# Mutational analysis of a nanobody against a Chlamydia YbjN domain-containing protein

The target is a YbjN domain-containing protein from Chlamydia.

Target sequence: MTTWTLNHNNLTKFLTHAQLEPSLERESGLIYITVPAGEHELPLFFVIRNEGEVLQLVCYFPYQIQQNQRDTTARLLHLVNRDIDIPGFGMDEEQNIIFYRLVIPCLKGEINEDLLRVYIDTIKLICDSFFHAIGLISTGNMDLDELKKQAKLENNQSDQLEP

Starting nanobody sequence: EVQLLESGGGEVQPGGSLRLSCAASGFTFSKAYMSWYRQAPGKQREWVSVINKDGSTQYAESVKGRFTISRDNAKNTLYLQMSSLRAEDTAVYYCAKNKFDDVFVPIEEFFYWGQGTLVTVKP

Predicted structure:
Amino acid sequence: MTTWTLNHNNLTKFLTHAQLEPSLERESGLIYITVPAGEHELPLFFVIRNEGEVLQLVCYFPYQIQQNQRDTTARLLHLVNRDIDIPGFGMDEEQNIIFYRLVIPCLKGEINEDLLRVYIDTIKLICDSFFHAIGLISTGNMDLDELKKQAKLENNQSDQLEP
Amino acid sequence: EVQLLESGGGEVQPGGSLRLSCAASGFTFSKAYMSWYRQAPGKQREWVSVINKDGSTQYAESVKGRFTISRDNAKNTLYLQMSSLRAEDTAVYYCAKNKFDDVFVPIEEFFYWGQGTLVTVKP
């Protein structure tokens, strides 16, 4: 059970030892890794707040929400957030962007690295699982009712192929 | 150091065409998402188009079918071919590169911006 002080050096050391290949954006000082989703790589940022008492994980999606798709996108994100174990997805309506955001309270500025690894793995899975659906809805290439129909057909085919 | 220099703006009649260019340096152009934004007088800057390193594109609905974004990785140059221009396309057009080399963060605070080139579509 490994717990350490949440700071830039220890976070970078953990990510490096976990073979997650962290990068540093020099101007902002932000630490990020890349996570696969569909045929894309998404940035997952690690933002240390309140002198180590909060760690924010934020993954940005590369889609620009079409203006006429804002309400439908918000409804999709709500439905997704209802059904995932660690919500959640959000959108910035002023910049028309979509993200997944998780905020981890770190009591006394300390974090458990086994738990952090579980969060990272969970975020990777969630973002990859909903990547295409979010893209189709936010860019206006499918309506929500059609997406639900497509998802039901795919689940039925997967059930038939699995024992 | 990232540098972006737009060119090709000017005055044009409605229905006309212009081709904008953005000369880029200071980063690995072929690995970057490149974007065009525009700002009309008195309005907020708005996204126009983006092109991925694999050549895939996305367009704002207002320009889809009229504008074509493209890139020439050998010349480190981004293009915007504009056709069927309308008065509402009058704006300063900006070339934009994300501050991150290998990912795209579509938040304006994380972009490098060119100085812009003015496109005026006469009434």

All structures and outcomes described here are computed predictions, not experimental results.

## Round 1

With isoleucine 107 to valine and tyrosine 112 to valine in the nanobody's CDR3 (numbered sequentially along the chain), predicted binding appears essentially unaffected. Val107 retains contact with target Tyr60 and Ile97 but not Gln95, and position 112 loses a marginal contact with target Glu27. The starting design remains the parent sequence, the best so far and the basis for further mutation.

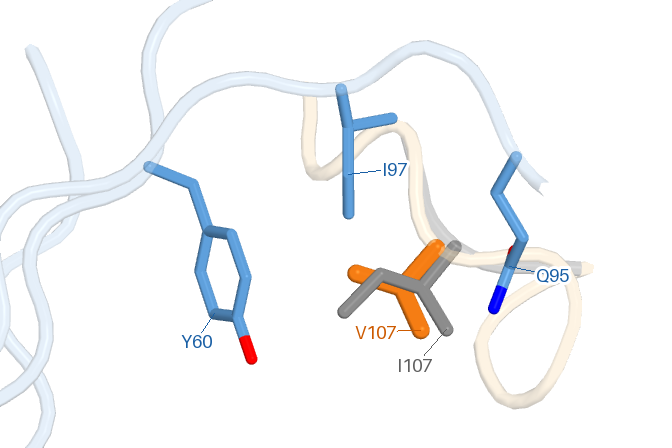
Isoleucine 107 to valine, with the old side chain gray, the new one orange, and target Tyr60, Gln95 and Ile97 blue. Only one of the repeated predictions is pictured each time, with dashes for its possible hydrogen bonds; the discussion ignores those that don't recur across predictions.

## Round 2

If isoleucine 107 to asparagine is tested, it should come out ahead of the parent sequence. Asn107 rests against target Ile97 alone, while nanobody Glu108 gains packing with target Gln95 and nanobody Tyr33 loses its hydrogen bond to target His40. Both secondary changes also occur in round 1, so the contacts do not explain the gain. The mutation is carried forward.

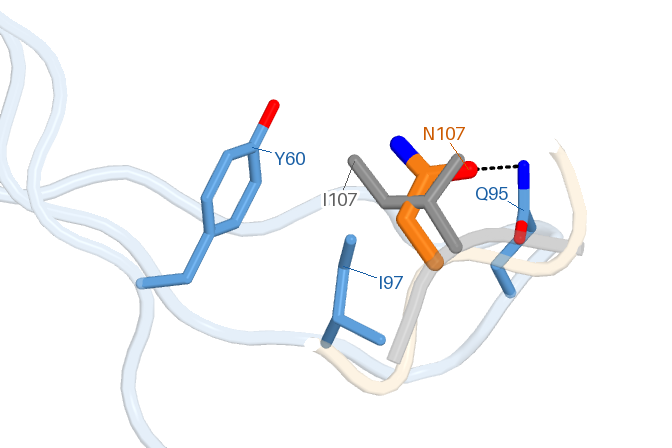
Isoleucine 107 to asparagine, beside target Tyr60, Gln95 and Ile97.

## Round 3

Asparagine 107 to tyrosine is a predicted loss for binding. The ring adds contacts with target Tyr60 and Gln95 and a hydrogen bond to target Asp92. However, nanobody Glu108 loses its packing and backbone hydrogen bond with target Gln95, which may outweigh those additions. Asn107 stays.

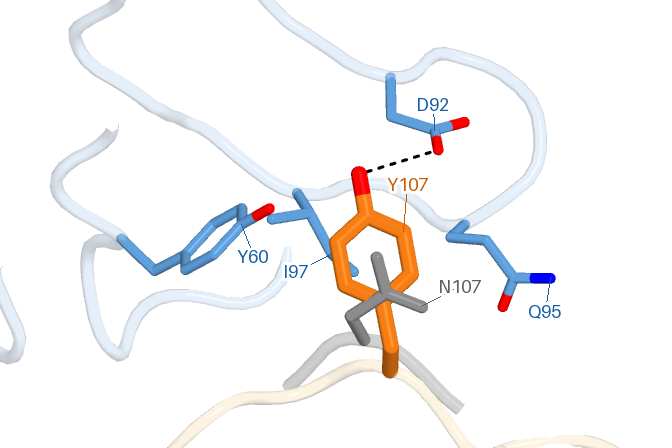
Asparagine 107 to tyrosine, beside target Tyr60, Asp92, Gln95 and Ile97.

## Round 4

Binding by the variant combining valine 105 to isoleucine and tyrosine 112 to asparagine is predicted to trail far behind that of the parent sequence. In the parent, Val105 sits against target Pro43, Phe45 and Tyr60, and Tyr112 hydrogen-bonds to target Glu27. The variant cannot be placed reliably on the target, leaving the cause unresolved, and it is discarded.

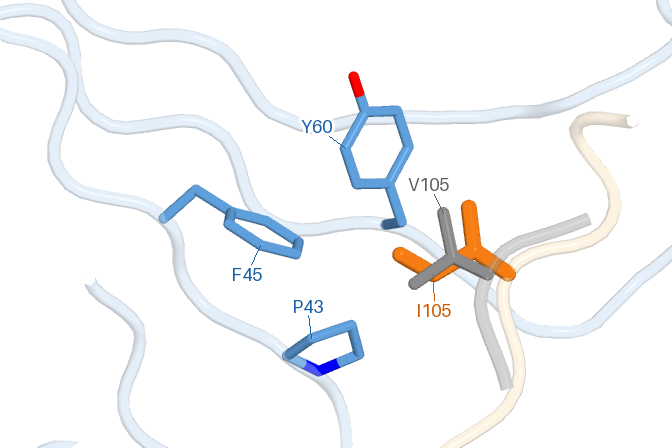
Valine 105 to isoleucine, with target Pro43, Phe45 and Tyr60.

## Round 5

Incorporating valine 103 to isoleucine in CDR3 is expected to reduce affinity. The extra carbon extends contact from target Tyr32 and Pro43 to Glu41, but nanobody Asp102 loses its hydrogen bond to target Tyr32. Added bulk may displace this neighbour, and Val103 is retained.

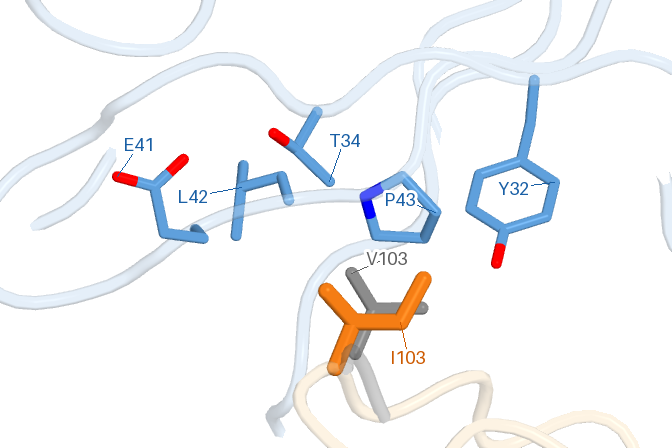
Valine 103 to isoleucine, near target Tyr32, Glu41 and Pro43.

## Round 6

The alanine 32 to serine change in CDR1 is modelled as neutral for binding. Neither side chain makes a persistent target contact, so the added hydroxyl presumably has little to contribute. The parent sequence stands.

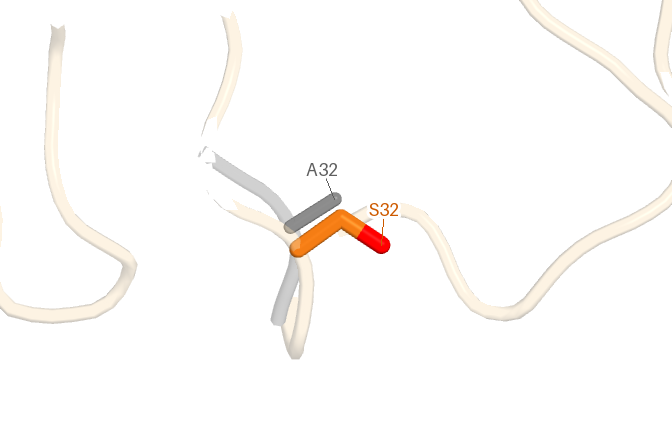
Alanine 32 to serine, with no target residue near enough to draw.

## Round 7

In the presence of aspartate 102 to lysine and valine 105 to methionine, predicted binding appears greatly diminished. The first reverses the charge of the residue hydrogen-bonded to target Tyr32; the second puts a long, flexible chain where compact valine meets a hydrophobic patch. Either could be responsible, since no reliable complex emerges, and both are dropped.

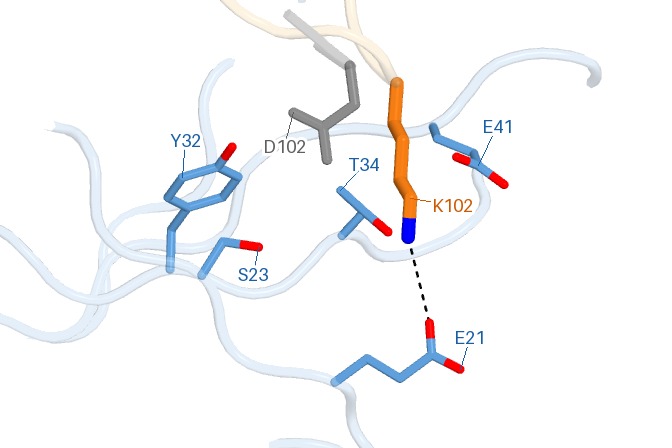
Aspartate 102 to lysine, with target Ser23, Tyr32 and Thr34.

## Round 8

If valine 103 to methionine and asparagine 107 to methionine are tested together, they should come out behind the parent sequence. Met103 additionally reaches target Thr34, Glu41 and Leu42, and Met107 reaches target Tyr60. Yet nanobody Asp102 again loses its hydrogen bond, while Val105 and Glu108 lose packing with target Phe45 and Gln95, respectively. The broader contact seems to come at the neighbours' expense, and neither mutation is kept.

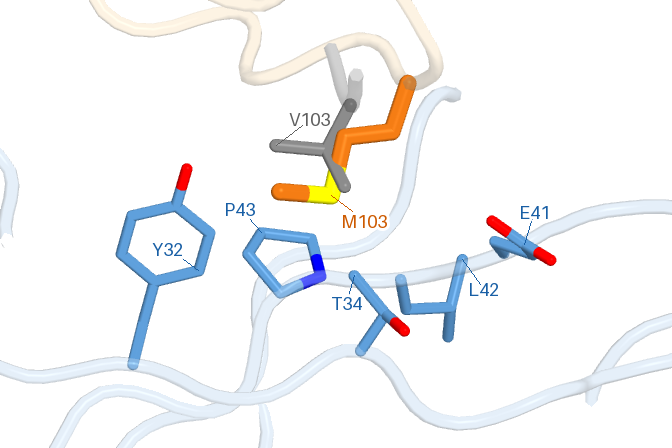
Valine 103 to methionine, near target Tyr32, Thr34, Glu41, Leu42 and Pro43.

## Round 9

Glutamine 58 to tyrosine with valine 105 to tryptophan is a large predicted loss for binding. In the parent sequence, Gln58 of CDR2 hydrogen-bonds to the backbone of target Gln64. Tyrosine may forfeit that bond, and tryptophan may overfill the valine site, but there is no dependable bound structure to distinguish these explanations. The pair is set aside.

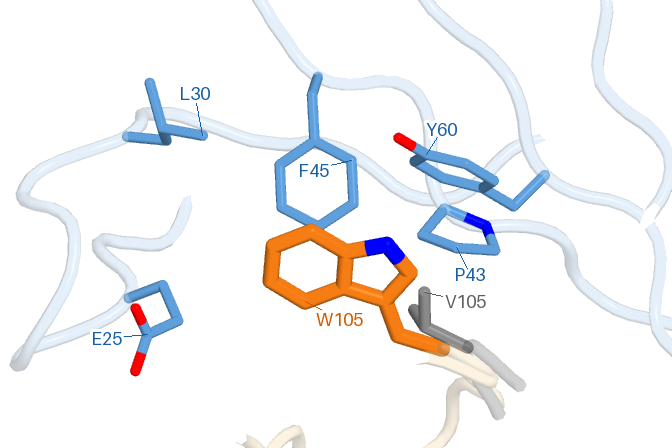
Valine 105 to tryptophan, with target Pro43, Phe45 and Tyr60.

## Round 10

Binding by the variant with valine 103 to isoleucine and proline 106 to alanine is computed to trail that of the parent sequence. Ile103 still touches target Tyr32 and Pro43, and Ala106 still touches target Ile97, but the hydrogen bond from nanobody Asp102 disappears. Ile103 alone does the same in round 5, so it may account for this result. Neither mutation advances.

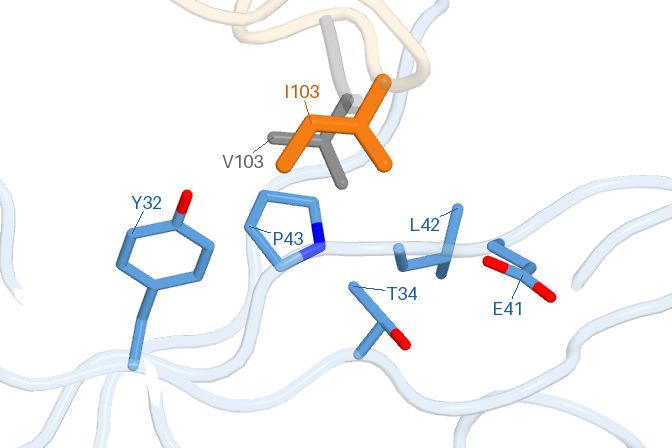
Valine 103 to isoleucine, beside target Tyr32 and Pro43.

## Round 11

Incorporating tyrosine 59 to asparagine in CDR2 is not expected to alter affinity. This position hydrogen-bonds to target Gln66 through its backbone, which asparagine supplies equally well. The parent sequence is unchanged.

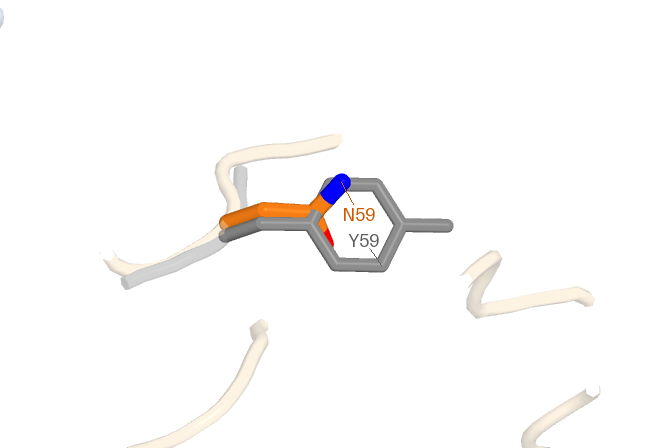
Tyrosine 59 to asparagine, with no target residue close enough to show.

## Round 12

The combined change of tyrosine 59 to threonine and glutamate 108 to glutamine helps predicted binding. Thr59 preserves the backbone hydrogen bond to target Gln66, and Gln108 preserves both packing and the backbone bond with target Gln95. Removing a negative charge near an acidic stretch of the target could help, but the unchanged contacts neither explain the gain nor assign it to one mutation. Both enter the parent sequence.

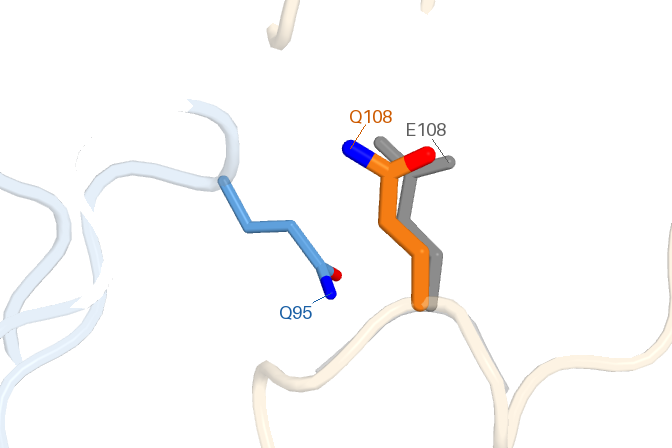
Glutamate 108 to glutamine, beside target Gln95.

## Round 13

In the presence of valine 105 to leucine and tyrosine 112 to histidine, modelled binding appears sharply diminished. Leu105 keeps target Phe45 and Tyr60 but loses Pro43, and His112 only grazes target Glu27, to which tyrosine forms a hydrogen bond. A bond that the current parent makes between Asn107 and target Gln95 also disappears. Leucine's different branching and histidine's shorter reach may both contribute, and the pair is rejected.

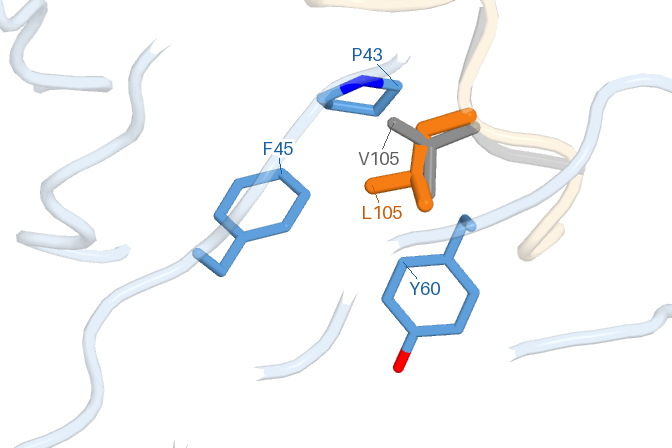
Valine 105 to leucine, beside target Pro43, Phe45 and Tyr60.

## Round 14

If phenylalanine 104 to tyrosine and phenylalanine 111 to histidine are tested together, they should come out ahead of the parent sequence. Either ring at 104 lies against target Pro62, and neither residue at 111 steadily touches the target. Nanobody Val103 gains contact with target Thr34, and nanobody Glu109 replaces Asn107 in hydrogen-bonding to target Gln95, while nanobody Tyr37 and Gln58 lose their bonds to target Gln64. This mixed exchange offers no clear cause. Both mutations are carried forward.

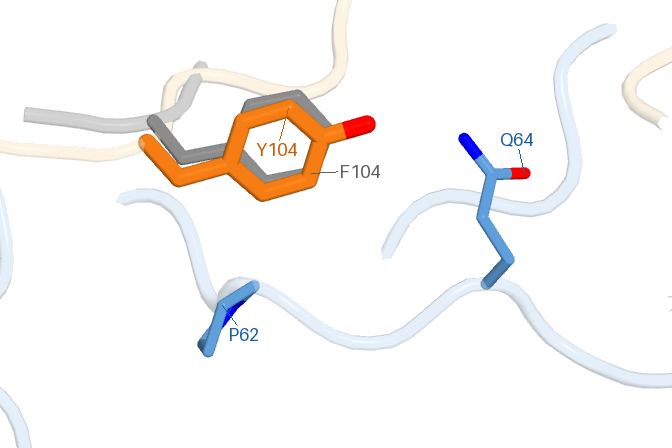
Phenylalanine 104 to tyrosine, near target Pro62 and Gln64.

## Round 15

Glutamine 108 to proline is a computed loss for binding. Proline still touches target Gln95 but loses the backbone hydrogen bond, plausibly because it lacks an amide hydrogen and constrains the loop. Nanobody Glu109 also loses its bond to that residue, and Asp102 its packing against target Tyr32. Gln108 is retained.

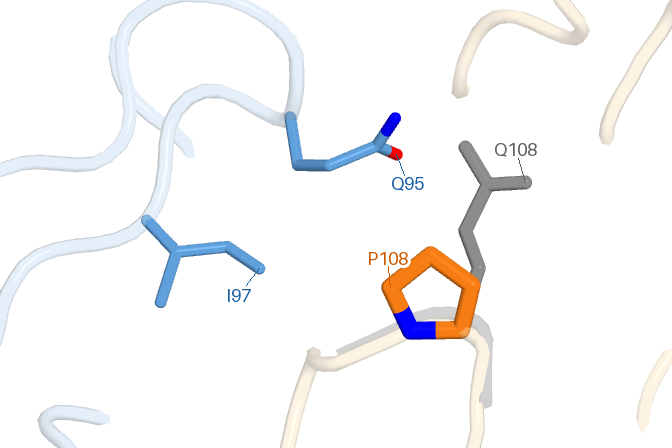
Glutamine 108 to proline, beside target Gln95 and Ile97.

## Round 16

Binding by the variant with lysine 99 to arginine and proline 106 to leucine is predicted to fall short of the parent's. Arg99 keeps the salt bridge to target Glu27 and adds one to Glu25, while Leu106 extends beyond target Ile97 to Pro62, Tyr63 and Gln64. Nanobody Val105, however, loses target Tyr60. More contacts need not mean a better fit, and neither mutation is adopted.

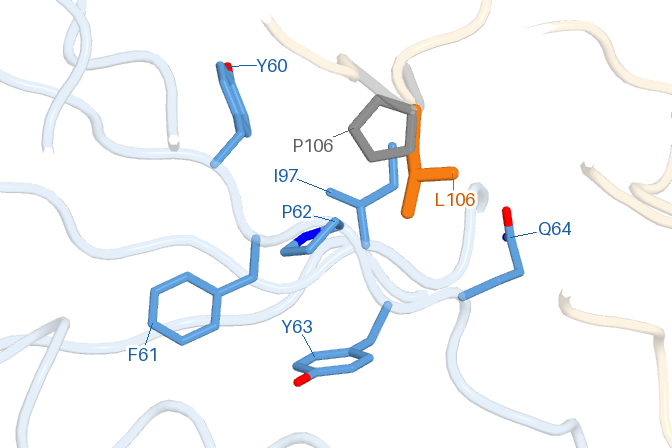
Proline 106 to leucine, near target Pro62, Tyr63, Gln64 and Ile97.

## Round 17

Incorporating asparagine 107 to tyrosine into the current parent sequence is expected to leave affinity about the same. Tyrosine keeps target Tyr60 and Ile97, adds Gln95 and again hydrogen-bonds to Asp92; nanobody Gln58 switches its bond from the backbone of target Pro62 to that of Gln64. Unlike in round 3, nanobody position 108 holds on to target Gln95, which may explain why the ring is now tolerated. Asn107 stays.

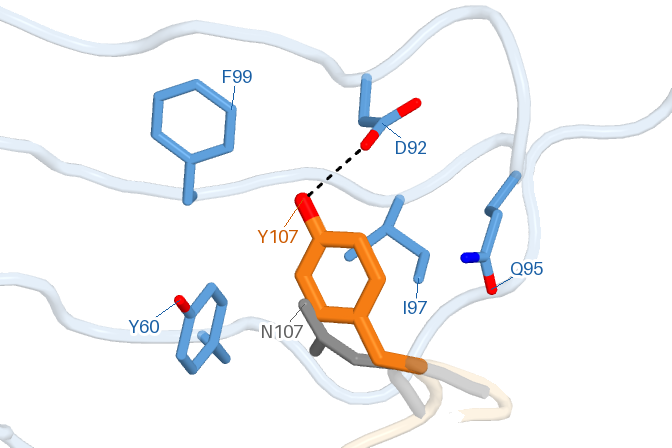
Asparagine 107 to tyrosine, near target Tyr60, Asp92, Gln95 and Ile97.

## Round 18

The proline 106 to isoleucine change is neutral for predicted binding. Like leucine, isoleucine adds target Pro62, Tyr63 and Gln64 to the Ile97 contact, while nanobody Val105 loses target Tyr60. That exchange alone therefore seems insufficient to explain round 16, where Arg99 or leucine's shape may matter. Pro106 is retained.

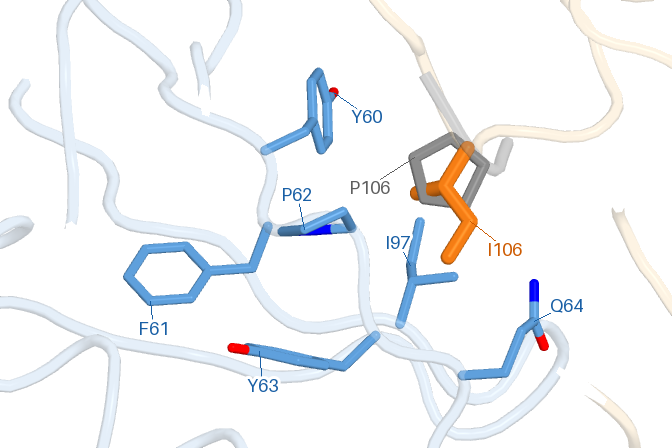
Proline 106 to isoleucine, near target Pro62, Tyr63, Gln64 and Ile97.

## The final design and what the target favors

The best design arises in round 14 and is predicted to bind far better than the starting nanobody. It carries Thr59, Tyr104, Asn107, Gln108 and His111.

Final sequence: EVQLLESGGGEVQPGGSLRLSCAASGFTFSKAYMSWYRQAPGKQREWVSVINKDGSTQTAESVKGRFTISRDNAKNTLYLQMSSLRAEDTAVYYCAKNKFDDVYVPNQEFHYWGQGTLVTVKP

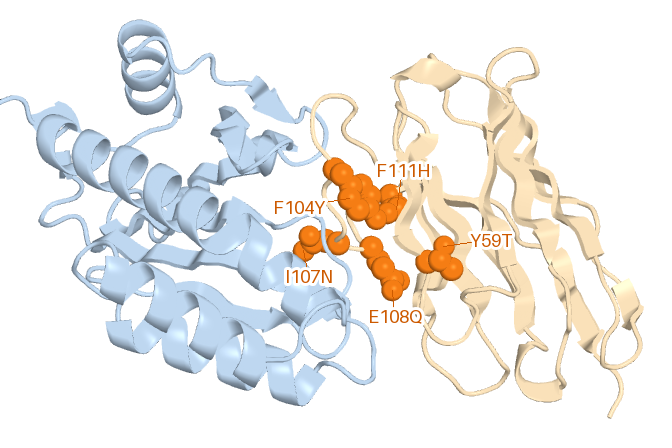
The final complex, with the target pale blue, the nanobody pale orange, and side chains that differ from the start as orange spheres.

The predictions favor an interface carried by CDR3, with a compact hydrophobic centre: Val103 against target Thr34, Glu41 and Pro43, and Val105 against target Pro43, Phe45 and Tyr60. Aromatic residues surround it, with Phe100 on target Tyr32 and Phe45, Tyr104 on target Pro62, and Phe110 on target Leu30.

The favored polar contacts join nanobody Lys99 and Tyr112 to target Glu27, Asp102 to target Tyr32, and Glu109 and the backbone of Gln108 to target Gln95. Small, polar asparagine at 107 is the only individually isolated gain; the other improvements come in pairs. Nanobody position 59 binds through its backbone and accepts several side chains, and position 106 accepts proline or isoleucine.

The predictions argue against proline at 108 and against enlarging Val103, which consistently accompanies loss of the Asp102 hydrogen bond. Above all, they favor keeping Val105: every variant with a larger residue there fares far worse, although each also carries a second mutation.